User: The target is dynein light chain from Psyllidae: MGPKKGKGGAPPPPPEENYLKAENKVALIKETTMEKDMQETAVNAAKEGLEKYNIEREVAGHVKQHFDNTYGPYWQCTVGRNFGSYVSYDDFYTYFYLGKVAILLYKNGTNG

The starting minibinder is: MRTVRITLDAPLPEGGPVKVLAIDPDRRELDQTATIKNNSFDVTLLDDGDGVRVLARFPDKRLLVVQI

Co-folded model of the target and the binder:
């Protein structure tokens, strides 16, 4: 009785579950100052980041870069299952979930 | 319902109102306001559950996210 999926000498270690790749990415908007269109852009950019990347920092970078390109510079983004954050913002922020992934996206110039 | 006190090492702006959203692990939410004193503010939680997230918006456009 052995695994039927892999071939090799030593059995590979079990893969860690990556919550970024879990299915069922229901969007839940918890707090936002954004208008409807901007909020939808944030959700879509985050979904794209989660499809492309396996690391929270890279997902956050994708969202930030999309917003910098679309709405002008100085966006900041944090992605994680659980994180602490203490930031200043100018006019816009949103804090939302995609499944178990929490996203904080906010605009702050060089102050932050 | 329970009350917990959040204290940070970083300076918090004194006063209020601080807009606070407590989000429990089952995604239930409790909106409330708080006042900062001694780098602390109190948050009311719906029950004794662990893993509650707190989003606090301060009057000077700062935003805090923590887990209790």
């Amino acid at each position: 009785m052995g695994p039927k999926k892999g071939k090799g000498g030593a059995p590979p270690p079990p893969p860690e579950e990556n919550y970024l790749k879990a299915e069922n990415k229901v969007a839940l908007i918890k707090e936002t100052t954004m208008e409807k269109d901007m909020q939808e852009t944030a959700v879509n950019a985050a979904k794209e980041g989660l499809e492309k990347y396996n690391i929270e920092r890279e997902v956050a970078g994708h969202v930030k870069q999309h917003f910098d390109n679309t709405y002008g510079p100085y966006w900041q983004c944090t992605v994680g299952r659980n994180f602490g954050s203490y930031v200043s913002y100018d006019d816009f922020y949103t804090y939302f979930y995609l499944g178990k992934v929490a996203i904080l996206l906010y605009k702050n110039g060089t102050n932050g | 319902m329970r009350t917990v006190r959040i204290t940070l090492d970083a300076p918090l702006p004194e006063g209020g109102p601080v807009k606070v959203l407590a989000i429990d692990p089952d995604r239930r939410e409790l909106d409330q306001t708080a006042t900062i004193k001694n780098n602390s503010f109190d948050v009311t939680l719906l029950d004794d559950g662990d893993g509650v997230r707190v989003l606090a918006r301060f009057p000077d456009k700062r935003l805090l996210v923590v887990q209790i």

Expert: Every structure here is predicted, and every outcome comes from a model's scoring of the interface, unconfirmed by experiment.

User: What do Ile23Pro and Arg62Pro do to the binder?

Expert: They bring a large predicted loss, and the model can no longer place the binder reliably. Ile23 lay against target Lys30 and Tyr95, while Arg62 hydrogen-bonded to target Tyr86. Proline may also distort the strand holding position 62, but either substitution could be responsible.

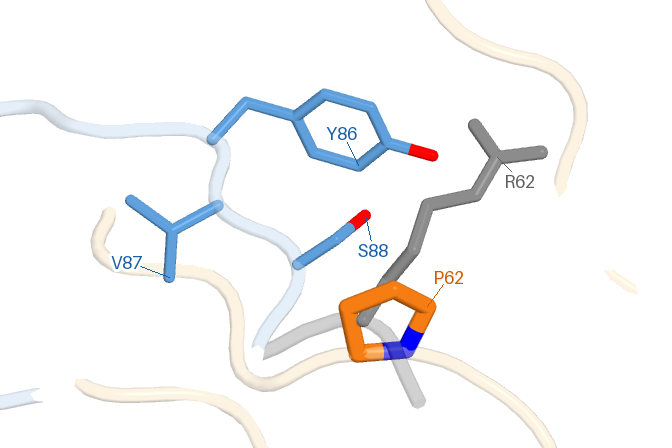
Arg62Pro near target Tyr86, Val87 and Ser88, with the old side chain gray, the new one orange and target residues blue. Here and below, any dashes link polar atoms that lie close in one sampled model; a bond that most other predictions lack is treated as absent in the text.

User: What about Leu63Thr alone?

Expert: Computed binding goes down, and the pose becomes uncertain. Leu63 pairs its backbone with target Val87 and rests its side chain among target Tyr89, Tyr93 and Leu104. Threonine is probably too small and polar for that hydrophobic patch.

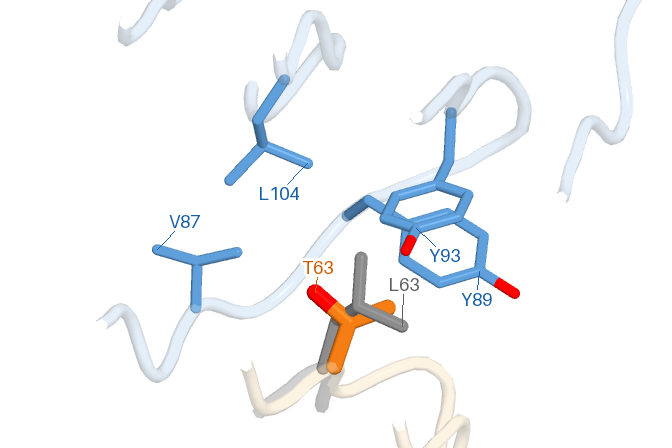
Leu63Thr beside target Val87, Tyr89, Tyr93 and Leu104.

User: And Leu12Met with Lys61Ile?

Expert: This variant is inferior by the score, with no dependable pose. In the baseline, loop residue Leu12 touches target Tyr86, and Lys61 forms a backbone hydrogen bond with target Tyr89. The contacts don't reveal which change matters.

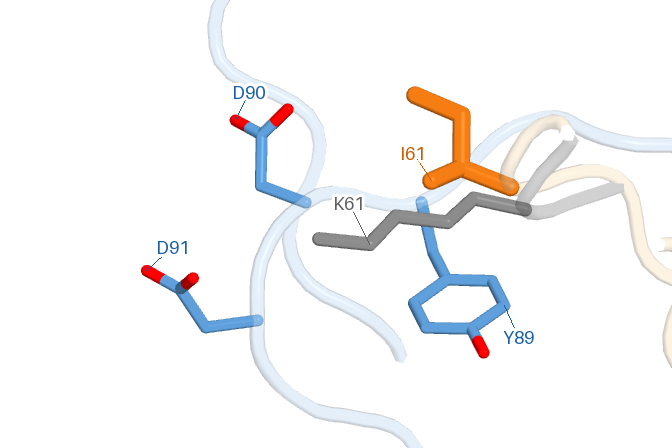
Lys61Ile near target Tyr89, Asp90 and Asp91.

User: Does Thr3Val make a difference?

Expert: The score is essentially unchanged. Neither residue at this first-strand position keeps steady contact with the target. Elsewhere, binder Leu12 leaves target Tyr86 at no evident cost.

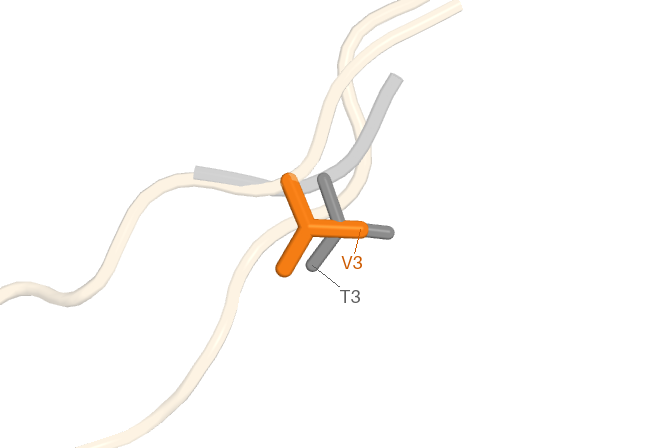
Thr3Val, with no target residue close enough to draw.

User: How do Ala10Asp and Leu63Gln fare?

Expert: They give a predicted loss and an unreliable pose. Ala10 touched target Tyr86, and Leu63 filled the hydrophobic patch. A polar residue at 63 again looks like a poor match, though the new charge at 10 may contribute.

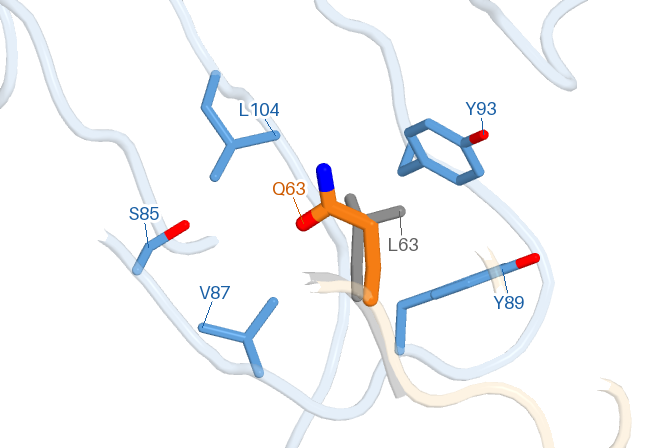
Leu63Gln among target Val87, Tyr89, Tyr93 and Leu104.

User: What happens with Leu55Phe and Leu64Glu?

Expert: Computed binding falls sharply, and the binder's position is unresolved. Leu55 sat against target Glu31 and Tyr95, and Leu64 against target Tyr86. Crowding at 55 or a charge beside the Tyr86 ring could each explain it.

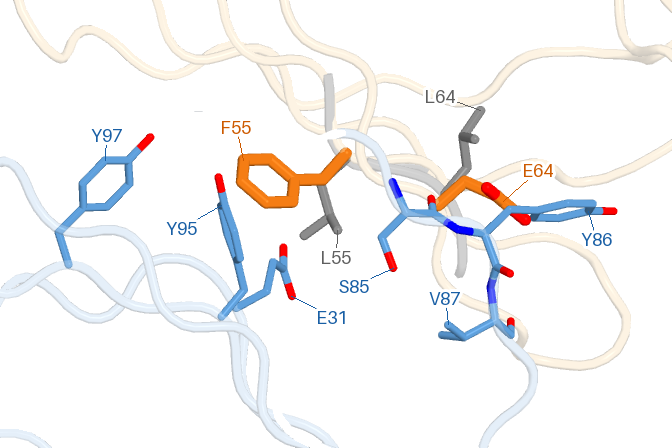
Leu55Phe and Leu64Glu overlaid on the baseline pose, near target Glu31, Tyr86 and Tyr95.

User: And Leu12Trp with Lys61Glu?

Expert: The predicted loss is large, leaving no trustworthy pose. Tryptophan adds bulk to the loop that met target Tyr86. Glutamate may be repelled by nearby target Asp90 and Asp91, but the two effects cannot be separated.

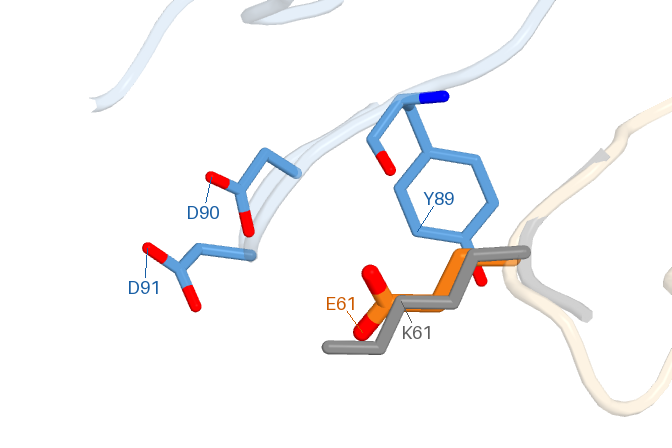
Lys61Glu near target Tyr89, Asp90 and Asp91.

User: What does Gln67Glu do?

Expert: Computed binding holds about level. Glutamate has glutamine's shape and keeps its hydrogen bond to target Asn82. Binder Ala10 and Leu12 both leave target Tyr86, suggesting those loop contacts matter little.

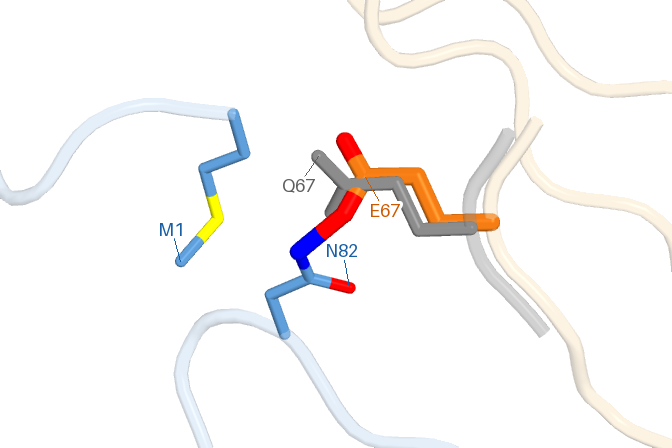
Gln67Glu beside target Asn82.

User: How about Ile23Leu?

Expert: It is a predicted gain and becomes the baseline. Leucine keeps the contacts with target Lys30 and Tyr95 and adds a backbone hydrogen bond to target Tyr97. Binder Pro25 also reaches Tyr97, and binder Arg57 forms a salt bridge with target Glu31. Moving the side chain's branch away from the backbone may let the loop settle better.

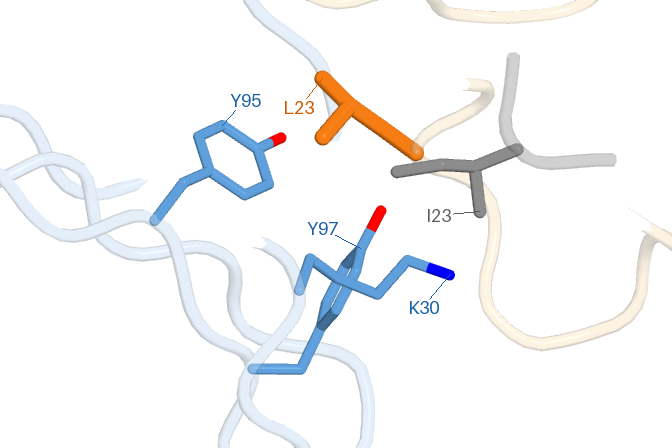
Ile23Leu with target Lys30, Tyr95 and Tyr97.

User: What comes of Leu21Tyr with Arg57Leu?

Expert: The pair is inferior by the score. Tyr21 adds a hydrogen bond to target Glu31 and touches target Lys30 and Tyr95. Leu57 gives up arginine's salt bridge to Glu31 and hydrogen bond to target Tyr93. Binder Leu63 also loses Tyr93, so the packing may be disturbed.

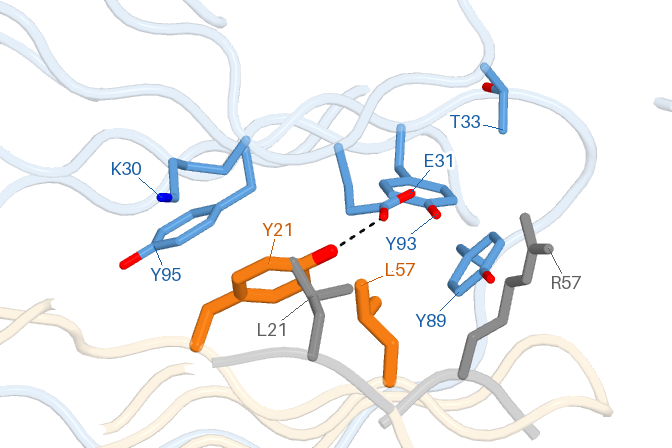
Leu21Tyr and Arg57Leu around target Lys30, Glu31, Tyr93 and Tyr95.

User: And Pro17Ser with Arg57Ile?

Expert: Computed binding goes up, and both join the baseline. Position 17 has no lasting target contact before or after. Ile57 sheds arginine's polar bonds but stays against target Tyr93, while binder Leu63 regains target Leu104. The salt bridge thus appears dispensable. Isoleucine suits strands, though Ser17 could help indirectly.

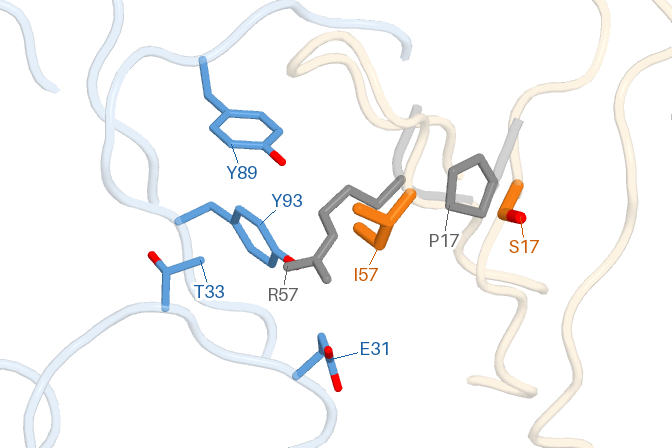
Pro17Ser and Arg57Ile, shown with target Glu31, Tyr89 and Tyr93.

User: What about Leu21Phe and Leu63Phe?

Expert: The prediction hardly moves, so the baseline stands. Phe21 extends from target Glu31 to Lys30 and Tyr95, and Phe63 keeps leucine's contacts while adding target Tyr106. Both sites seem to tolerate a ring, unless opposing effects cancel.

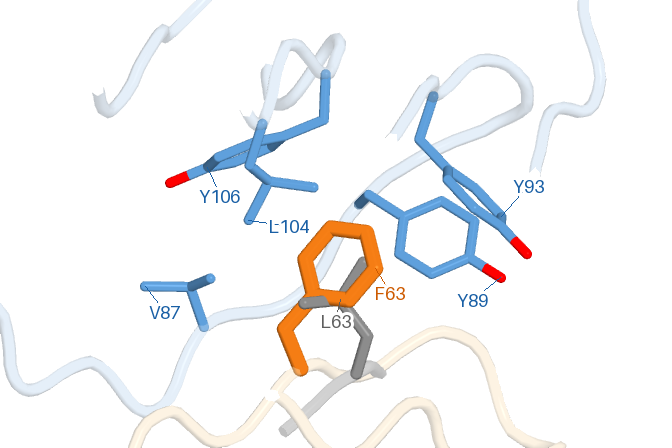
Leu63Phe among target Tyr89, Tyr93, Leu104 and Tyr106.

User: How does Leu12Tyr with Pro25Leu compare?

Expert: It shows a predicted loss. Leu12 only grazed target Tyr86, and tyrosine finds no stable partner. Leu25 touches target Tyr97 as proline did, but binder Leu63 slips off target Leu104. Proline's rigidity may have been supporting the loop.

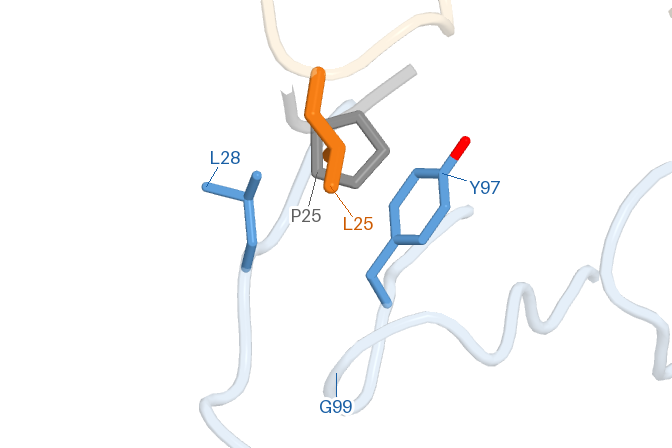
Pro25Leu near target Leu28, Tyr97 and Gly99.

User: And Arg53Ser with Leu64Phe?

Expert: Computed binding goes down. Arg53 hydrogen-bonded to target Tyr97 and the backbone of target Arg81, whereas serine scarcely reaches the target. Phe64 keeps leucine's contact with target Tyr86, so the lost reach at 53 is the likelier cause.

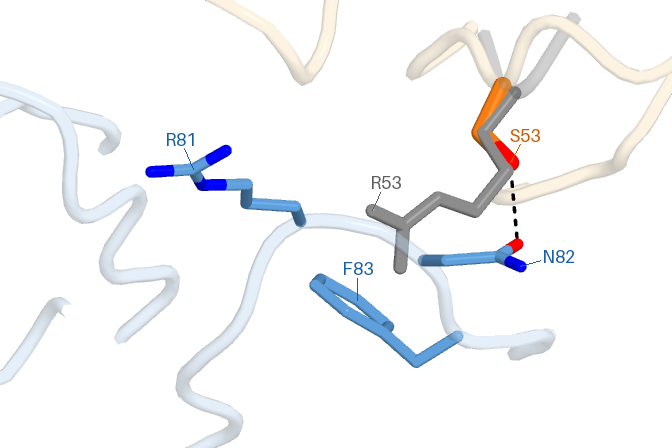
Arg53Ser near target Arg81, Asn82 and Phe83, with the baseline binder overlaid on the variant's pose.

User: What do Lys61Gly and Leu64Val do?

Expert: They produce a large predicted gain and are carried forward. Gly61 keeps the backbone bond to target Tyr89 but gives up lysine's hydrogen bond to target Asp90 and salt bridge with target Asp91. Val64 still meets target Tyr86, and binder Leu21 gains target Lys30 and Tyr95. Glycine may ease the turn into this strand, and valine favors strand geometry, but neither is tested alone.

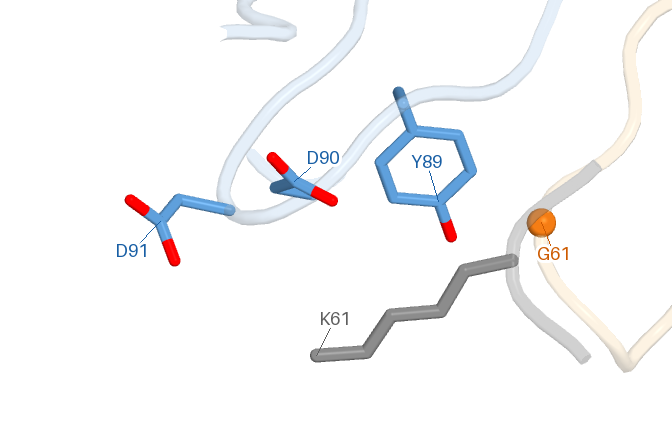
Lys61Gly beside target Tyr89, Asp90 and Asp91.

User: What about Asp26Glu with Arg53Met?

Expert: That variant is far inferior by the score. Glu26 preserves the loop's salt bridge with target Lys100. Met53 loses arginine's hydrogen bond to target Asn82 and only brushes Asn82 and Phe83. Together with the serine result, this suggests position 53 needs both length and a hydrogen-bond donor.

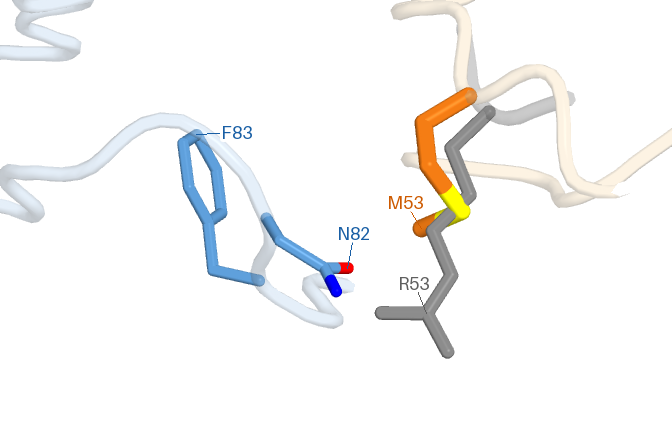
Arg53Met near target Asn82 and Phe83.

User: And Lys19Arg with Val65Thr?

Expert: The pair is superior by the score and becomes the baseline. Arg19 maintains the salt bridge with target Glu31. Thr65 keeps valine's contacts along target Phe83, Gly84 and Ser85, and its hydroxyl adds a hydrogen bond to the Ser85 backbone. That bond is a plausible source of the gain, though Arg19 may share the credit.

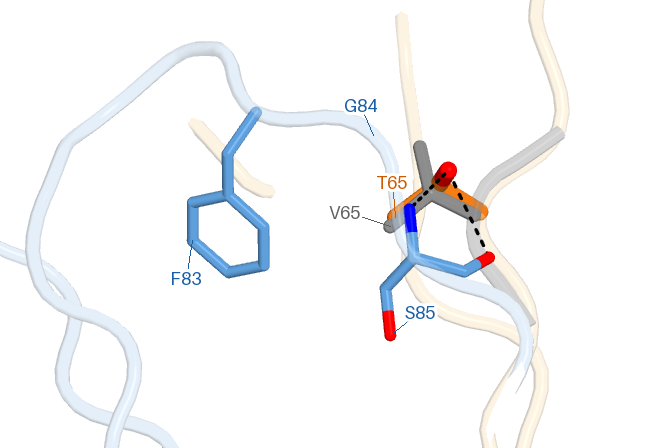
Val65Thr alongside target Phe83, Gly84 and Ser85.

User: How do Ala22Ser and Arg28Ala turn out?

Expert: Computed binding drops steeply. Ser22 retains the backbone hydrogen bond to target Tyr95 but loses the one to target Tyr97, and Ala28 no longer reaches Tyr97. Binder Pro25 also leaves target Val101 and Ala102. The loop probably fits less closely, despite new backbone bonds to Tyr97 from binder Leu23 and Asp24.

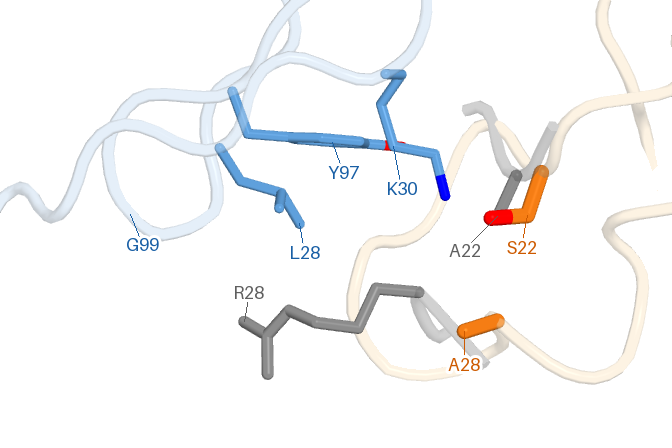
Ala22Ser and Arg28Ala near target Leu28, Lys30, Tyr97 and Gly99.

User: What happens with Leu21Gln and Pro25Glu?

Expert: There is a large predicted loss, and the model finds no convincing pose. Leu21 covered target Lys30, Glu31 and Tyr95, while Pro25 nestled against target Tyr97, Lys100, Val101 and Ala102. Both sites probably prefer nonpolar side chains, though either change could dominate.

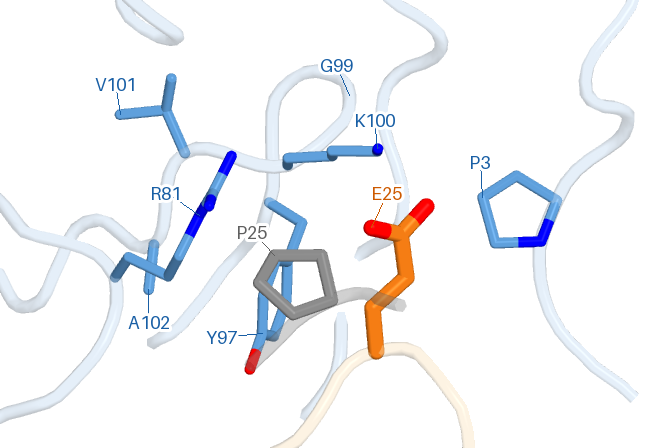
Pro25Glu near target Tyr97, Lys100, Val101 and Ala102.

User: Which design is best overall?

Expert: The one carrying Pro17Ser, Lys19Arg, Ile23Leu, Arg57Ile, Lys61Gly, Leu64Val and Val65Thr. It is far superior to the start by the score, and its interface is predicted with confidence.

Its sequence is: MRTVRITLDAPLPEGGSVRVLALDPDRRELDQTATIKNNSFDVTLLDDGDGVRVLAIFPDGRLVTVQI

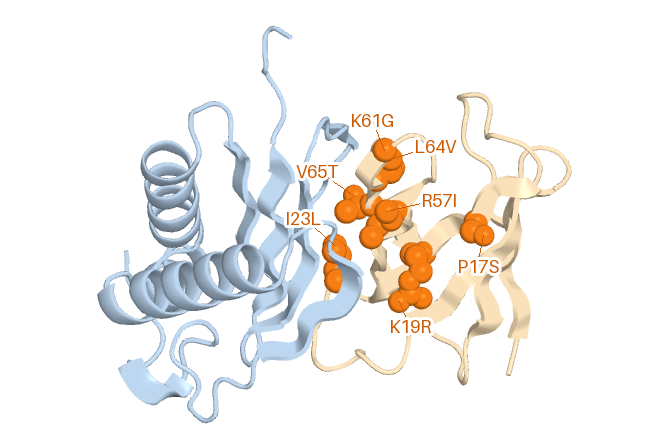
The final complex, with the target pale blue, the binder pale orange and the substituted side chains as orange spheres.

User: What does this target want from a binder?

Expert: The predictions favor a strand whose residues 61, 63 and 65 pair through the backbone with target Tyr89, Val87 and Ser85. Position 63 needs a sizeable hydrophobic side chain, such as leucine, against target Tyr89, Tyr93 and Leu104. Around it, the favored combination is Gly61, Arg62 and Val64 on target Tyr86, and Thr65 bonding to target Ser85. Leu55 and Ile57 cover target Tyr95 and Tyr93.

The predictions also favor a closely fitting stretch across target Tyr95 and Tyr97, with nonpolar Leu21, Ala22 and Pro25 supported by Arg28. Leucine beats isoleucine at 23, and ends up against target Arg81, Asn82 and Phe83. Arg53 reaches target Asn82, while binder Arg19, Asp26 and Asp31 form salt bridges with target Glu31, Lys100 and Lys30, respectively.

The clearest thing to avoid is a small polar residue at 63. Evidence from paired substitutions also argues against proline in the pairing strand, glutamate at 61 or 64, glutamine at 21, and replacing Pro25, Arg28 or Arg53.